A minibinder against a transmembrane protein from Pseudomonadota

The target was a transmembrane protein from Pseudomonadota, or possibly one domain of it. Its site combined helical surfaces bearing hydrophobic and polar side chains with neighboring loops, and the binder was a helical protein of 92 residues. All structures and outcomes here were computed, with each candidate judged from a predicted interface and none by experiment.

Target sequence: MTQPASIPSLKPTLPAETPAEVLDFWLGDGLALGWPTHNLNERWFLGGAALDQQIKARFGPSVELAVQGGLQDWEAPLHSRLALVILLDQFTRNVFRGSARAFDGDARAQQLVLRTLALQEDRQLPWVGRVFMYMPLMHAEDAALQETCVACFSRLVADAPDALKPKLQGNLDFARQHQDIIQRFGRFPYRNAALGRSDSPGEAEFLRSGPRFGQ

Starting binder sequence: MSKEDVKRLENFLKSILRKIRKKMPDKPELIRKFEKLKRKMLRAARRSDYDGIREVYREISKLFEEFKGSFANFFDALFMDLVLFLYSIMSN

Predicted structure:
Amino acid sequence: MTQPASIPSLKPTLPAETPAEVLDFWLGDGLALGWPTHNLNERWFLGGAALDQQIKARFGPSVELAVQGGLQDWEAPLHSRLALVILLDQFTRNVFRGSARAFDGDARAQQLVLRTLALQEDRQLPWVGRVFMYMPLMHAEDAALQETCVACFSRLVADAPDALKPKLQGNLDFARQHQDIIQRFGRFPYRNAALGRSDSPGEAEFLRSGPRFGQ
Amino acid sequence: MSKEDVKRLENFLKSILRKIRKKMPDKPELIRKFEKLKRKMLRAARRSDYDGIREVYREISKLFEEFKGSFANFFDALFMDLVLFLYSIMSN
């Protein structure tokens, strides 16, 4: 269990899940085997209110700590860093769905990813781990980070075993869709309402018929 | 779910069906079962029944596993396309 070291508190010790528990929940046996042996796509992409409640109940305290700058001891070991990235990038969207708070972890997640890339430590992760290590770049309202994201997923498709390439091509296509939105607008228009941003005329048209990615 | 999103889903599911027909023209049972699931998913979509859409997604997954055989890469690509398409148009 961890607390931010900068603030002495009378608050009771909050139970926090370990990095291993985060990784087991999100990746199943995929961290050990390279890719999970059972299909997790529904959990990753199509989870509804029941999944949101499950993640909030189980990992909500860890997500709160992560977005507030805690869990710094998770940053240095590679697997615990990946677990922290998942809290910041994935579970925030489940825990804070519909709120601007869903994006509170994005900047920290992106910085952890960039550090991992600078050290080339992503190459030590199994294939499914690389997917979720790179995913925060896909969520960046930043053209350079979007370009880095597409490059990362392109290399992943090229390097992966043939049996995984069809799945990973889907992730690359997805990354390119996000890059196209940032190239067009400089930001994700489907976040405008939650962030209190006014739509441009082009964004208003996009919002009528474009993707929303659970938002 | 908007009428535009339902139409986009219909067009997308038709494109999957066309790919299955082209790749596996000798599997009429697969084609027939997918057509039934396509209609079921569209009925759920018209009612904004997102749990119903998830249920049909699971039925499609089971169908693809049944017929996968030596066509694993083909079905894995279709299945990934489906899940990401649904993600792009669904809300919780």
């Amino acid at each position: 269990m961890t607390q931010p070291a900068s603030i002495p508190s009378l608050k009771p010790t909050l139970p926090a899940e370990t990095p291993a528990e985060v990784l087991d929940f999100w990746l199943g046996d995929g961290l050990a085997l390279g890719w999970p042996t059972h299909n997790l796509n529904e959990r990753w992409f199509l989870g509804g209110a029941a999944l949101d409640q499950q993640i909030k109940a189980r990992f909500g305290p860890s997500v709160e700590l992560a977005v507030q700058g805690g869990l710094q001891d998770w940053e240095a070991p590679l697997h615990s860093r990946l677990a922290l990235v998942i809290l910041l990038d994935q579970f925030t969207r489940n825990v804070f769905r519909g709120s601007a708070r869903a994006f509170d972890g994005d900047a920290r997640a992106q910085q952890l990813v960039l550090r991992t890339l600078a050290l080339q430590e992503d190459r030590q992760l199994p294939w499914v781990g690389r997917v979720f290590m790179y995913m925060p770049l896909m969520h960046a309202e930043d053209a350079a980070l979007q370009e880095t994201c597409v490059a990362c997923f392109s290399r992943l498709v090229a390097d992966a075993p043939d049996a995984l390439k069809p799945k990973l091509q889907g992730n690359l296509d997805f990354a390119r869709q996000h890059q196209d939105i940032i190239q067009r607008f400089g930001r994700f228009p489907y976040r405008n309402a939650a962030l209190g941003r006014s739509d441009s005329p082009g964004e208003a048209e996009f919002l009528r018929s474009g993707p929303r990615f659970g938002q | 779910m908007s009428k535009e999103d339902v139409k986009r889903l219909e067009n997308f599911l038709k494109s999957i069906l066309r790919k299955i027909r082209k790749k596996m023209p000798d599997k009429p049972e697969l084609i027939r079962k997918f057509e039934k699931l396509k209609r079921k998913m569209l009925r759920a979509a018209r009612r904004s029944d997102y749990d119903g859409i998830r249920e049909v997604y699971r039925e499609i997954s089971k169908l693809f596993e049944e017929f996968k055989g030596s066509f694993a890469n083909f079905f894995d690509a279709l299945f990934m396309d489906l899940v990401l398409f649904l993600y792009s148009i669904m809300s919780n």

The binder's fourth helix lay across target residues Phe45, Leu46, Phe174 and Phe213, while its third helix met Glu42 and Leu46. Each candidate was made from, and compared with, the best design so far, called the template.

The first candidate carried Tyr87Ile, in the fourth helix. The tyrosine had rested against target Phe45, Phe174 and Phe213 and hydrogen bonded to the Phe213 backbone. The candidate underperformed in silico by a wide margin and was discarded. Isoleucine still touched the same rings, but the hydrogen bond disappeared and binder Val83, Leu84 and Ser88 lost hydrophobic contacts, although new contacts formed elsewhere. A short side chain branched near the backbone may have seated the helix poorly.

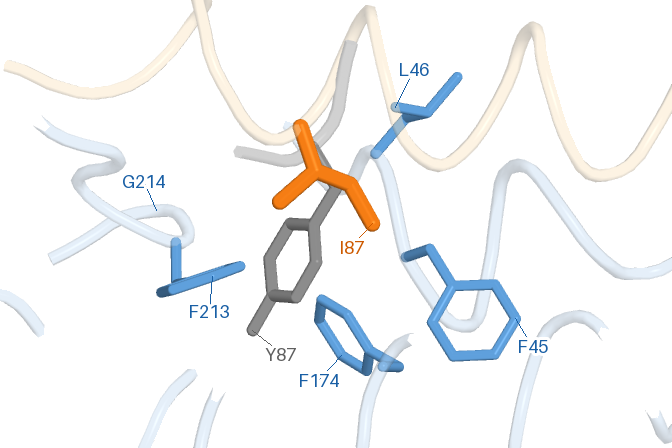
Tyr87Ile beside target Phe45, Phe174 and Phe213, with the old side chain in gray, the new one in orange and target residues in blue. Only one of the repeated predictions is pictured each time, with dashes for its possible hydrogen bonds; the text goes by what most predictions agree on, which may be fewer bonds.

Leu86Arg replaced the adjacent leucine, which had leaned against target Leu46. This candidate greatly underperformed the template in silico. No reliable binding arrangement was predicted, so its contacts could not be read, but a long, charged side chain probably suited this hydrophobic spot badly.

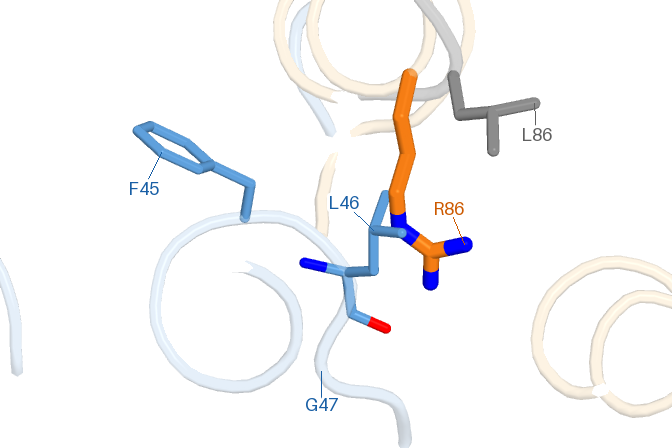
Leu86Arg, laid onto the template's pose, near target Phe45, Leu46 and Gly47.

Tyr87Glu returned to the tyrosine among the target's phenylalanines. In silico it performed about as well as the template, which stayed in place. Glutamate touched Phe45 and Phe174 but gave up both the contact and the hydrogen bond with Phe213, so losing that bond was unlikely to explain the isoleucine result alone. An unbranched stem ending in a polar group seemed acceptable here.

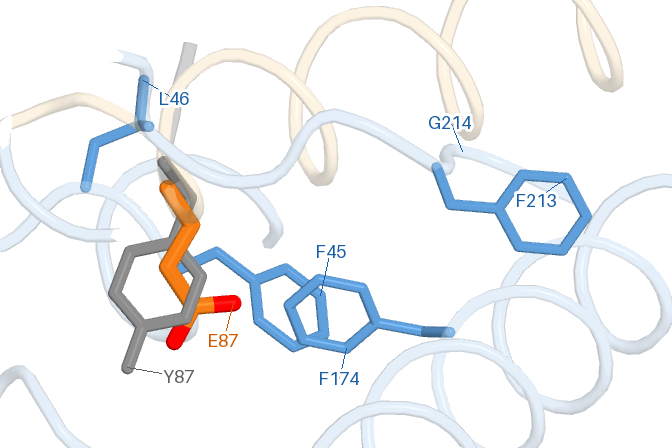
Tyr87Glu with target Phe45, Phe174 and Phe213.

Leu84Phe enlarged a fourth-helix residue that had touched target Phe45, Gly170 and Phe174. It outperformed the template in silico and was carried forward. Phenylalanine kept those partners and added Asn171, while binder Phe79 reached target Asn39 and binder Met80 and Val83 shed some contacts. The broad ring probably made better use of the space over Gly170, which has no side chain, and of the aromatic surfaces nearby.

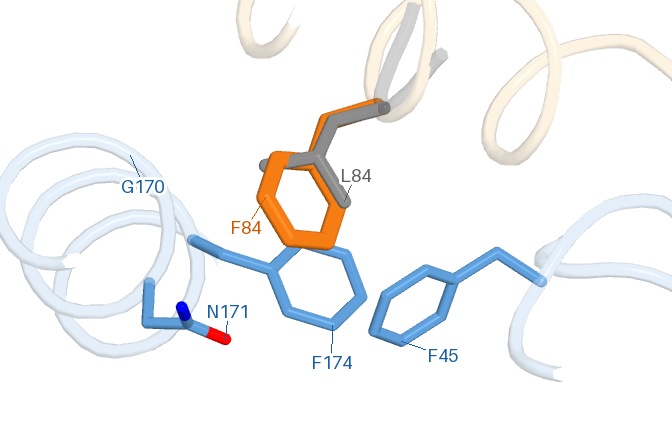
Leu84Phe among target Phe45, Gly170, Asn171 and Phe174.

One helical turn earlier, Met80Val shortened a side chain that lay against target Lys167. The result underperformed in silico and was set aside. Valine still met Lys167, but binder Asp76 no longer did, while Val83 regained target Leu46. Methionine's reach and flexibility may have mattered, as may valine's weaker preference for helices.

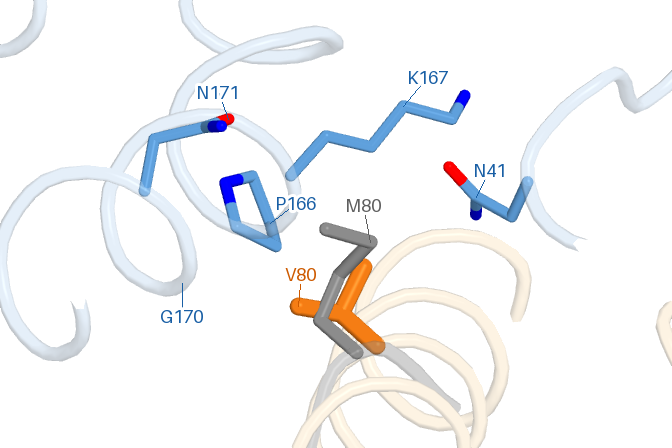
Met80Val near target Pro166, Lys167 and Gly170.

Asn73His altered a residue further back in the same helix, whose partner was target Pro166. Performance in silico was essentially unchanged, and the asparagine remained. Histidine kept Pro166 and hydrogen bonded to the side chain and backbone of Asp162. Such bonds at the rim of an interface compete with water, which may be why they brought no gain.

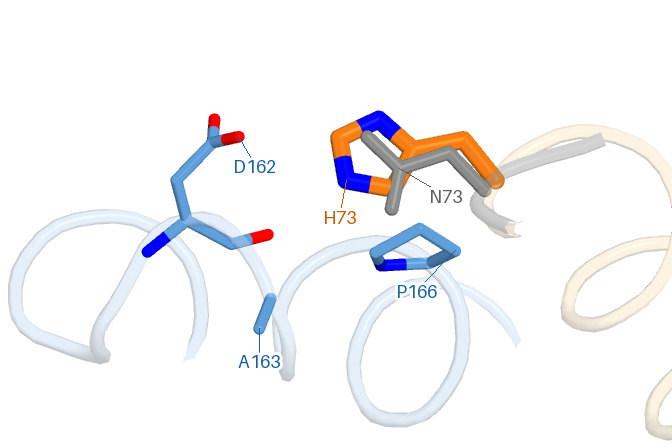
Asn73His beside target Asp162 and Pro166.

Ser91Asp placed a charge in the binder's terminal loop, where serine had made no consistent contact with the target. The candidate matched the template in silico and was not adopted. Aspartate likewise found no lasting partner, suggesting that it simply faced solvent.

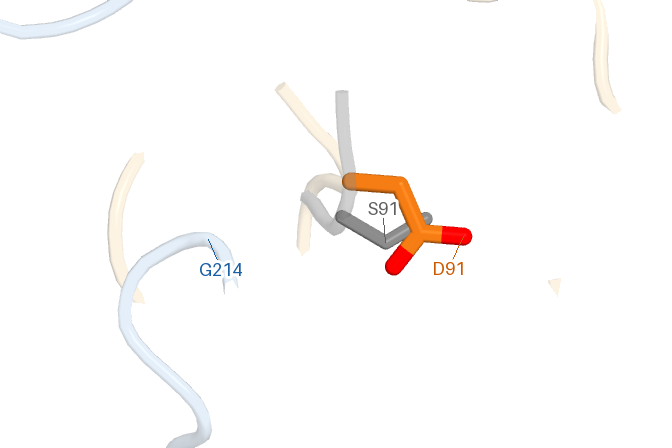
Ser91Asp near target Gly214.

In the first helix, Arg8Met removed an arginine that hydrogen bonded to the backbone of target Ser209. This made no appreciable difference in silico, and the template stood. Methionine only grazed Ser209, and binder Asn92 lost its contact with target Gly48. The arginine's bond appeared to be dispensable.

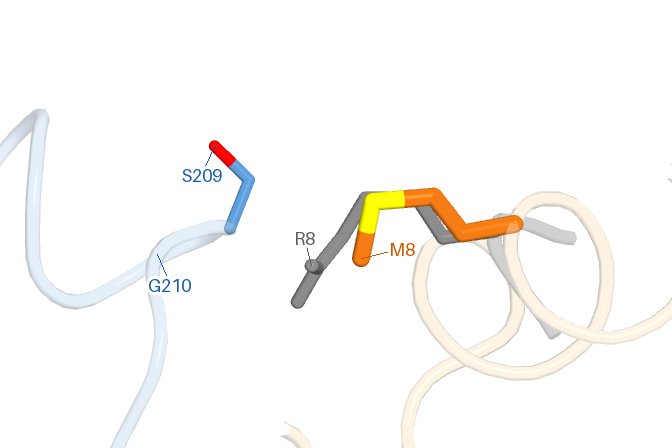
Arg8Met next to target Ser209 and Gly210.

Ser88Val changed a fourth-helix serine that sat against target Pro211 and Phe213 and shared a backbone-to-backbone hydrogen bond with Arg212. The candidate underperformed in silico, so serine was retained. Valine kept the proline and phenylalanine contacts, but the backbone bond was lost, as was the bond from binder Arg8 to target Ser209. The added bulk probably kept the two main chains from approaching closely.

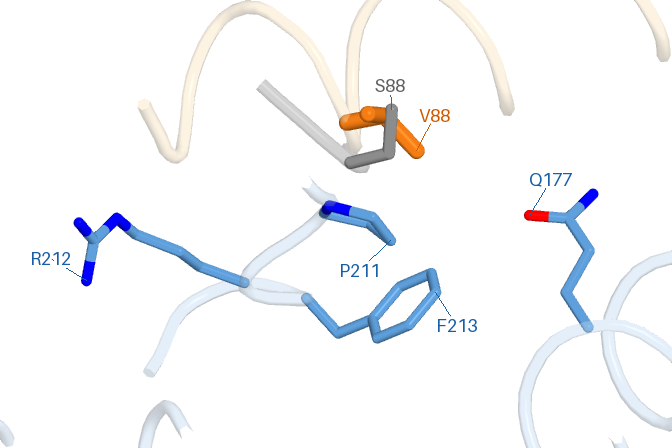
Ser88Val against target Pro211, Arg212 and Phe213.

Asn73Met offered a hydrophobic replacement for the asparagine beside target Pro166. It came out level with the template in silico and was not kept. Methionine touched only the same proline, apparently finding no further surface to bury.

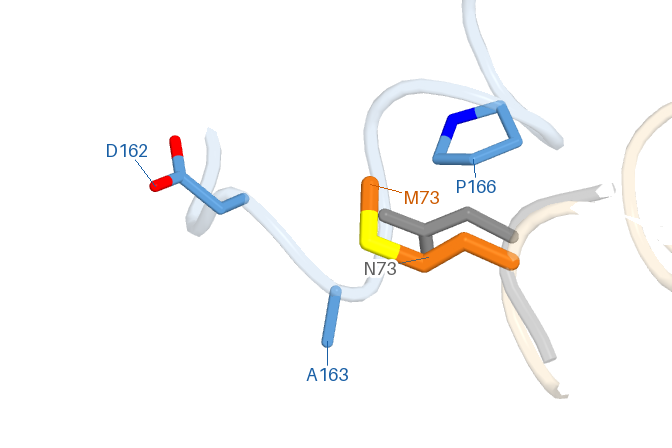
Asn73Met near target Asp162, Ala163 and Pro166.

Tyr87Lys revisited the tyrosine, which in this template touched target Phe45, Phe174 and Phe213 without its earlier hydrogen bond. This candidate outperformed the template in silico and replaced it. Lysine retained those rings, its backbone bonded to that of target Gly214, and binder Phe79 gained a contact with target Asn41. Like glutamate, it offered an unbranched stem, but a longer one, and its positive tip might have interacted favorably with the aromatic faces. The comparison was imperfect, since isoleucine and glutamate had been tried before Phe84 was introduced.

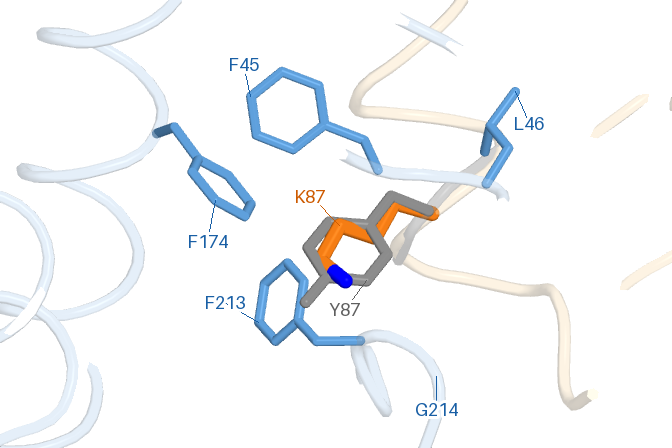
Tyr87Lys with target Phe45, Phe174, Phe213 and Gly214.

In the third helix, Arg54Glu reversed the charge of a residue that hydrogen bonded to the backbone of target Leu46 and Gly47. It underperformed severely in silico, leaving the template unchanged. The prediction settled on no dependable placement of the binder. Arginine had presumably donated its bonds to backbone carbonyl oxygens, which a negatively charged glutamate would repel.

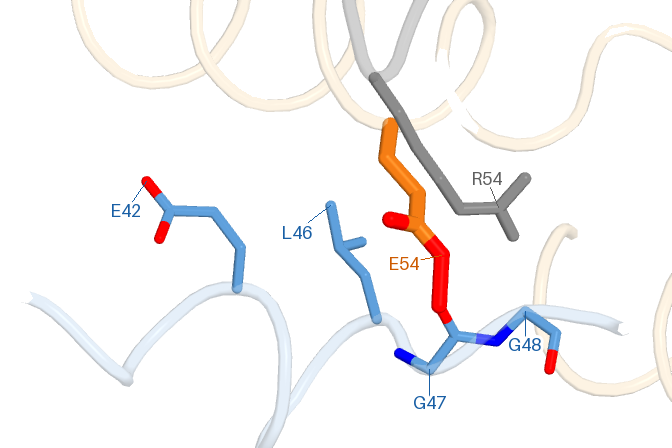
Arg54Glu, shown with target Glu42, Leu46, Gly47 and Gly48.

Asn73Glu put an acid in place of the asparagine touching target Pro166. The candidate neither outperformed nor underperformed in silico, and was dropped. Glutamate preserved the proline contact. With histidine, methionine and glutamate all neutral in effect, this position seemed largely indifferent to side-chain chemistry.

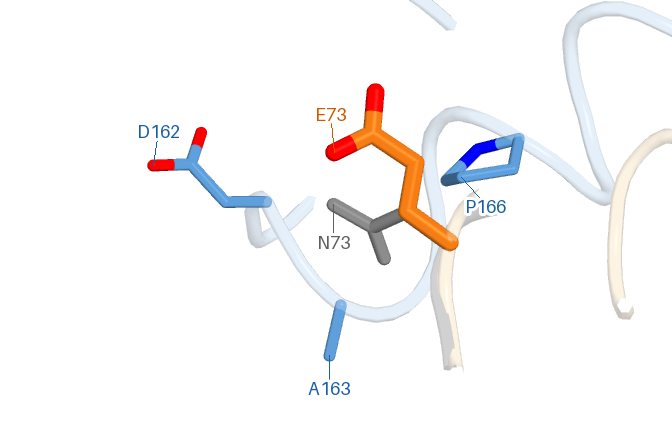
Asn73Glu alongside target Asp162, Ala163 and Pro166.

Phe79Glu exchanged a fourth-helix ring that had rested against target Asn39 and Asn41. It outperformed the template in silico and became the new one. Glutamate hydrogen bonded to both asparagines, and binder Asn92 gained a bond to the backbone of target Gly48. A carboxylate can accept hydrogen bonds from amides, so it probably satisfied polar groups that the ring had merely covered.

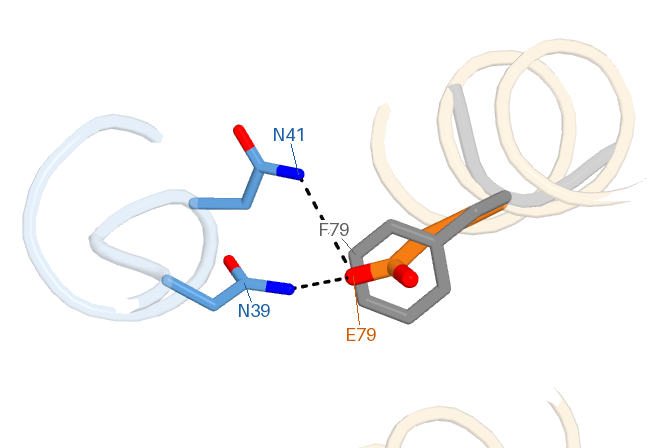
Phe79Glu facing target Asn39 and Asn41.

Arg54Tyr substituted an aromatic residue for the arginine that touched target Gly47 and bonded to the Leu46 and Gly47 backbone. The candidate underperformed in silico and was rejected. Tyrosine lay against Leu46 and bonded to its backbone but lost Gly47, while binder Glu79 lost its bond to target Asn41 and binder Asn92 parted from target Gly48. A hydroxyl seemed only a partial stand-in for a guanidinium group, which can bridge neighboring carbonyls.

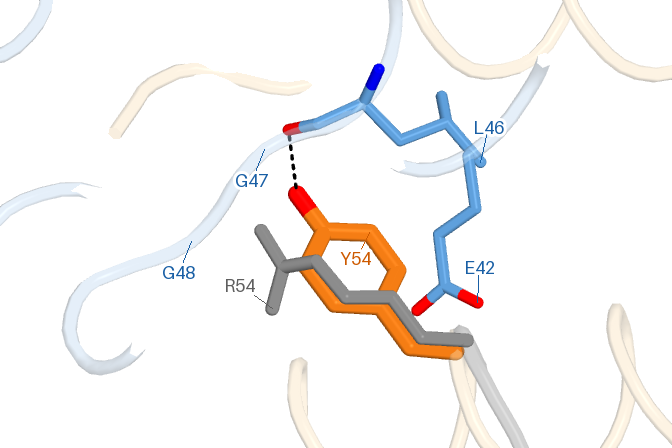
Arg54Tyr near target Glu42, Leu46, Gly47 and Gly48.

The best design overall therefore carried Phe79Glu + Leu84Phe + Tyr87Lys. It far outperformed the starting binder in silico, and its interface was predicted with confidence.

Final binder sequence: MSKEDVKRLENFLKSILRKIRKKMPDKPELIRKFEKLKRKMLRAARRSDYDGIREVYREISKLFEEFKGSFANFFDALEMDLVFFLKSIMSN

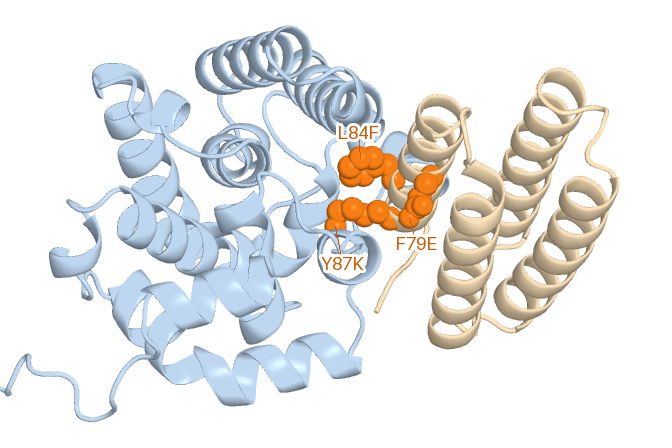
The final complex, with the target in pale blue, the binder in pale orange and the side chains that differ from the start as orange spheres.

For this target, the predictions favored a helix presenting an aromatic ring at binder position 84, over target Gly170 and between Phe45 and Phe174, and a long, unbranched lysine at 87 among the phenylalanines. They favored methionine at 80 beside Lys167, a hydrophobic leucine at 86 against Leu46, and a small serine at 88 that let the backbone pair with Arg212. The preferred polar partners were arginine at 54 for the Leu46 and Gly47 backbone and glutamate at 79 for Asn39 and Asn41. Binder positions 8, 73 and 91 tolerated the substitutions tried. The predictions disfavored side chains branched near the backbone at 80, 87 and 88, arginine at 86, and tyrosine or especially an acid at 54.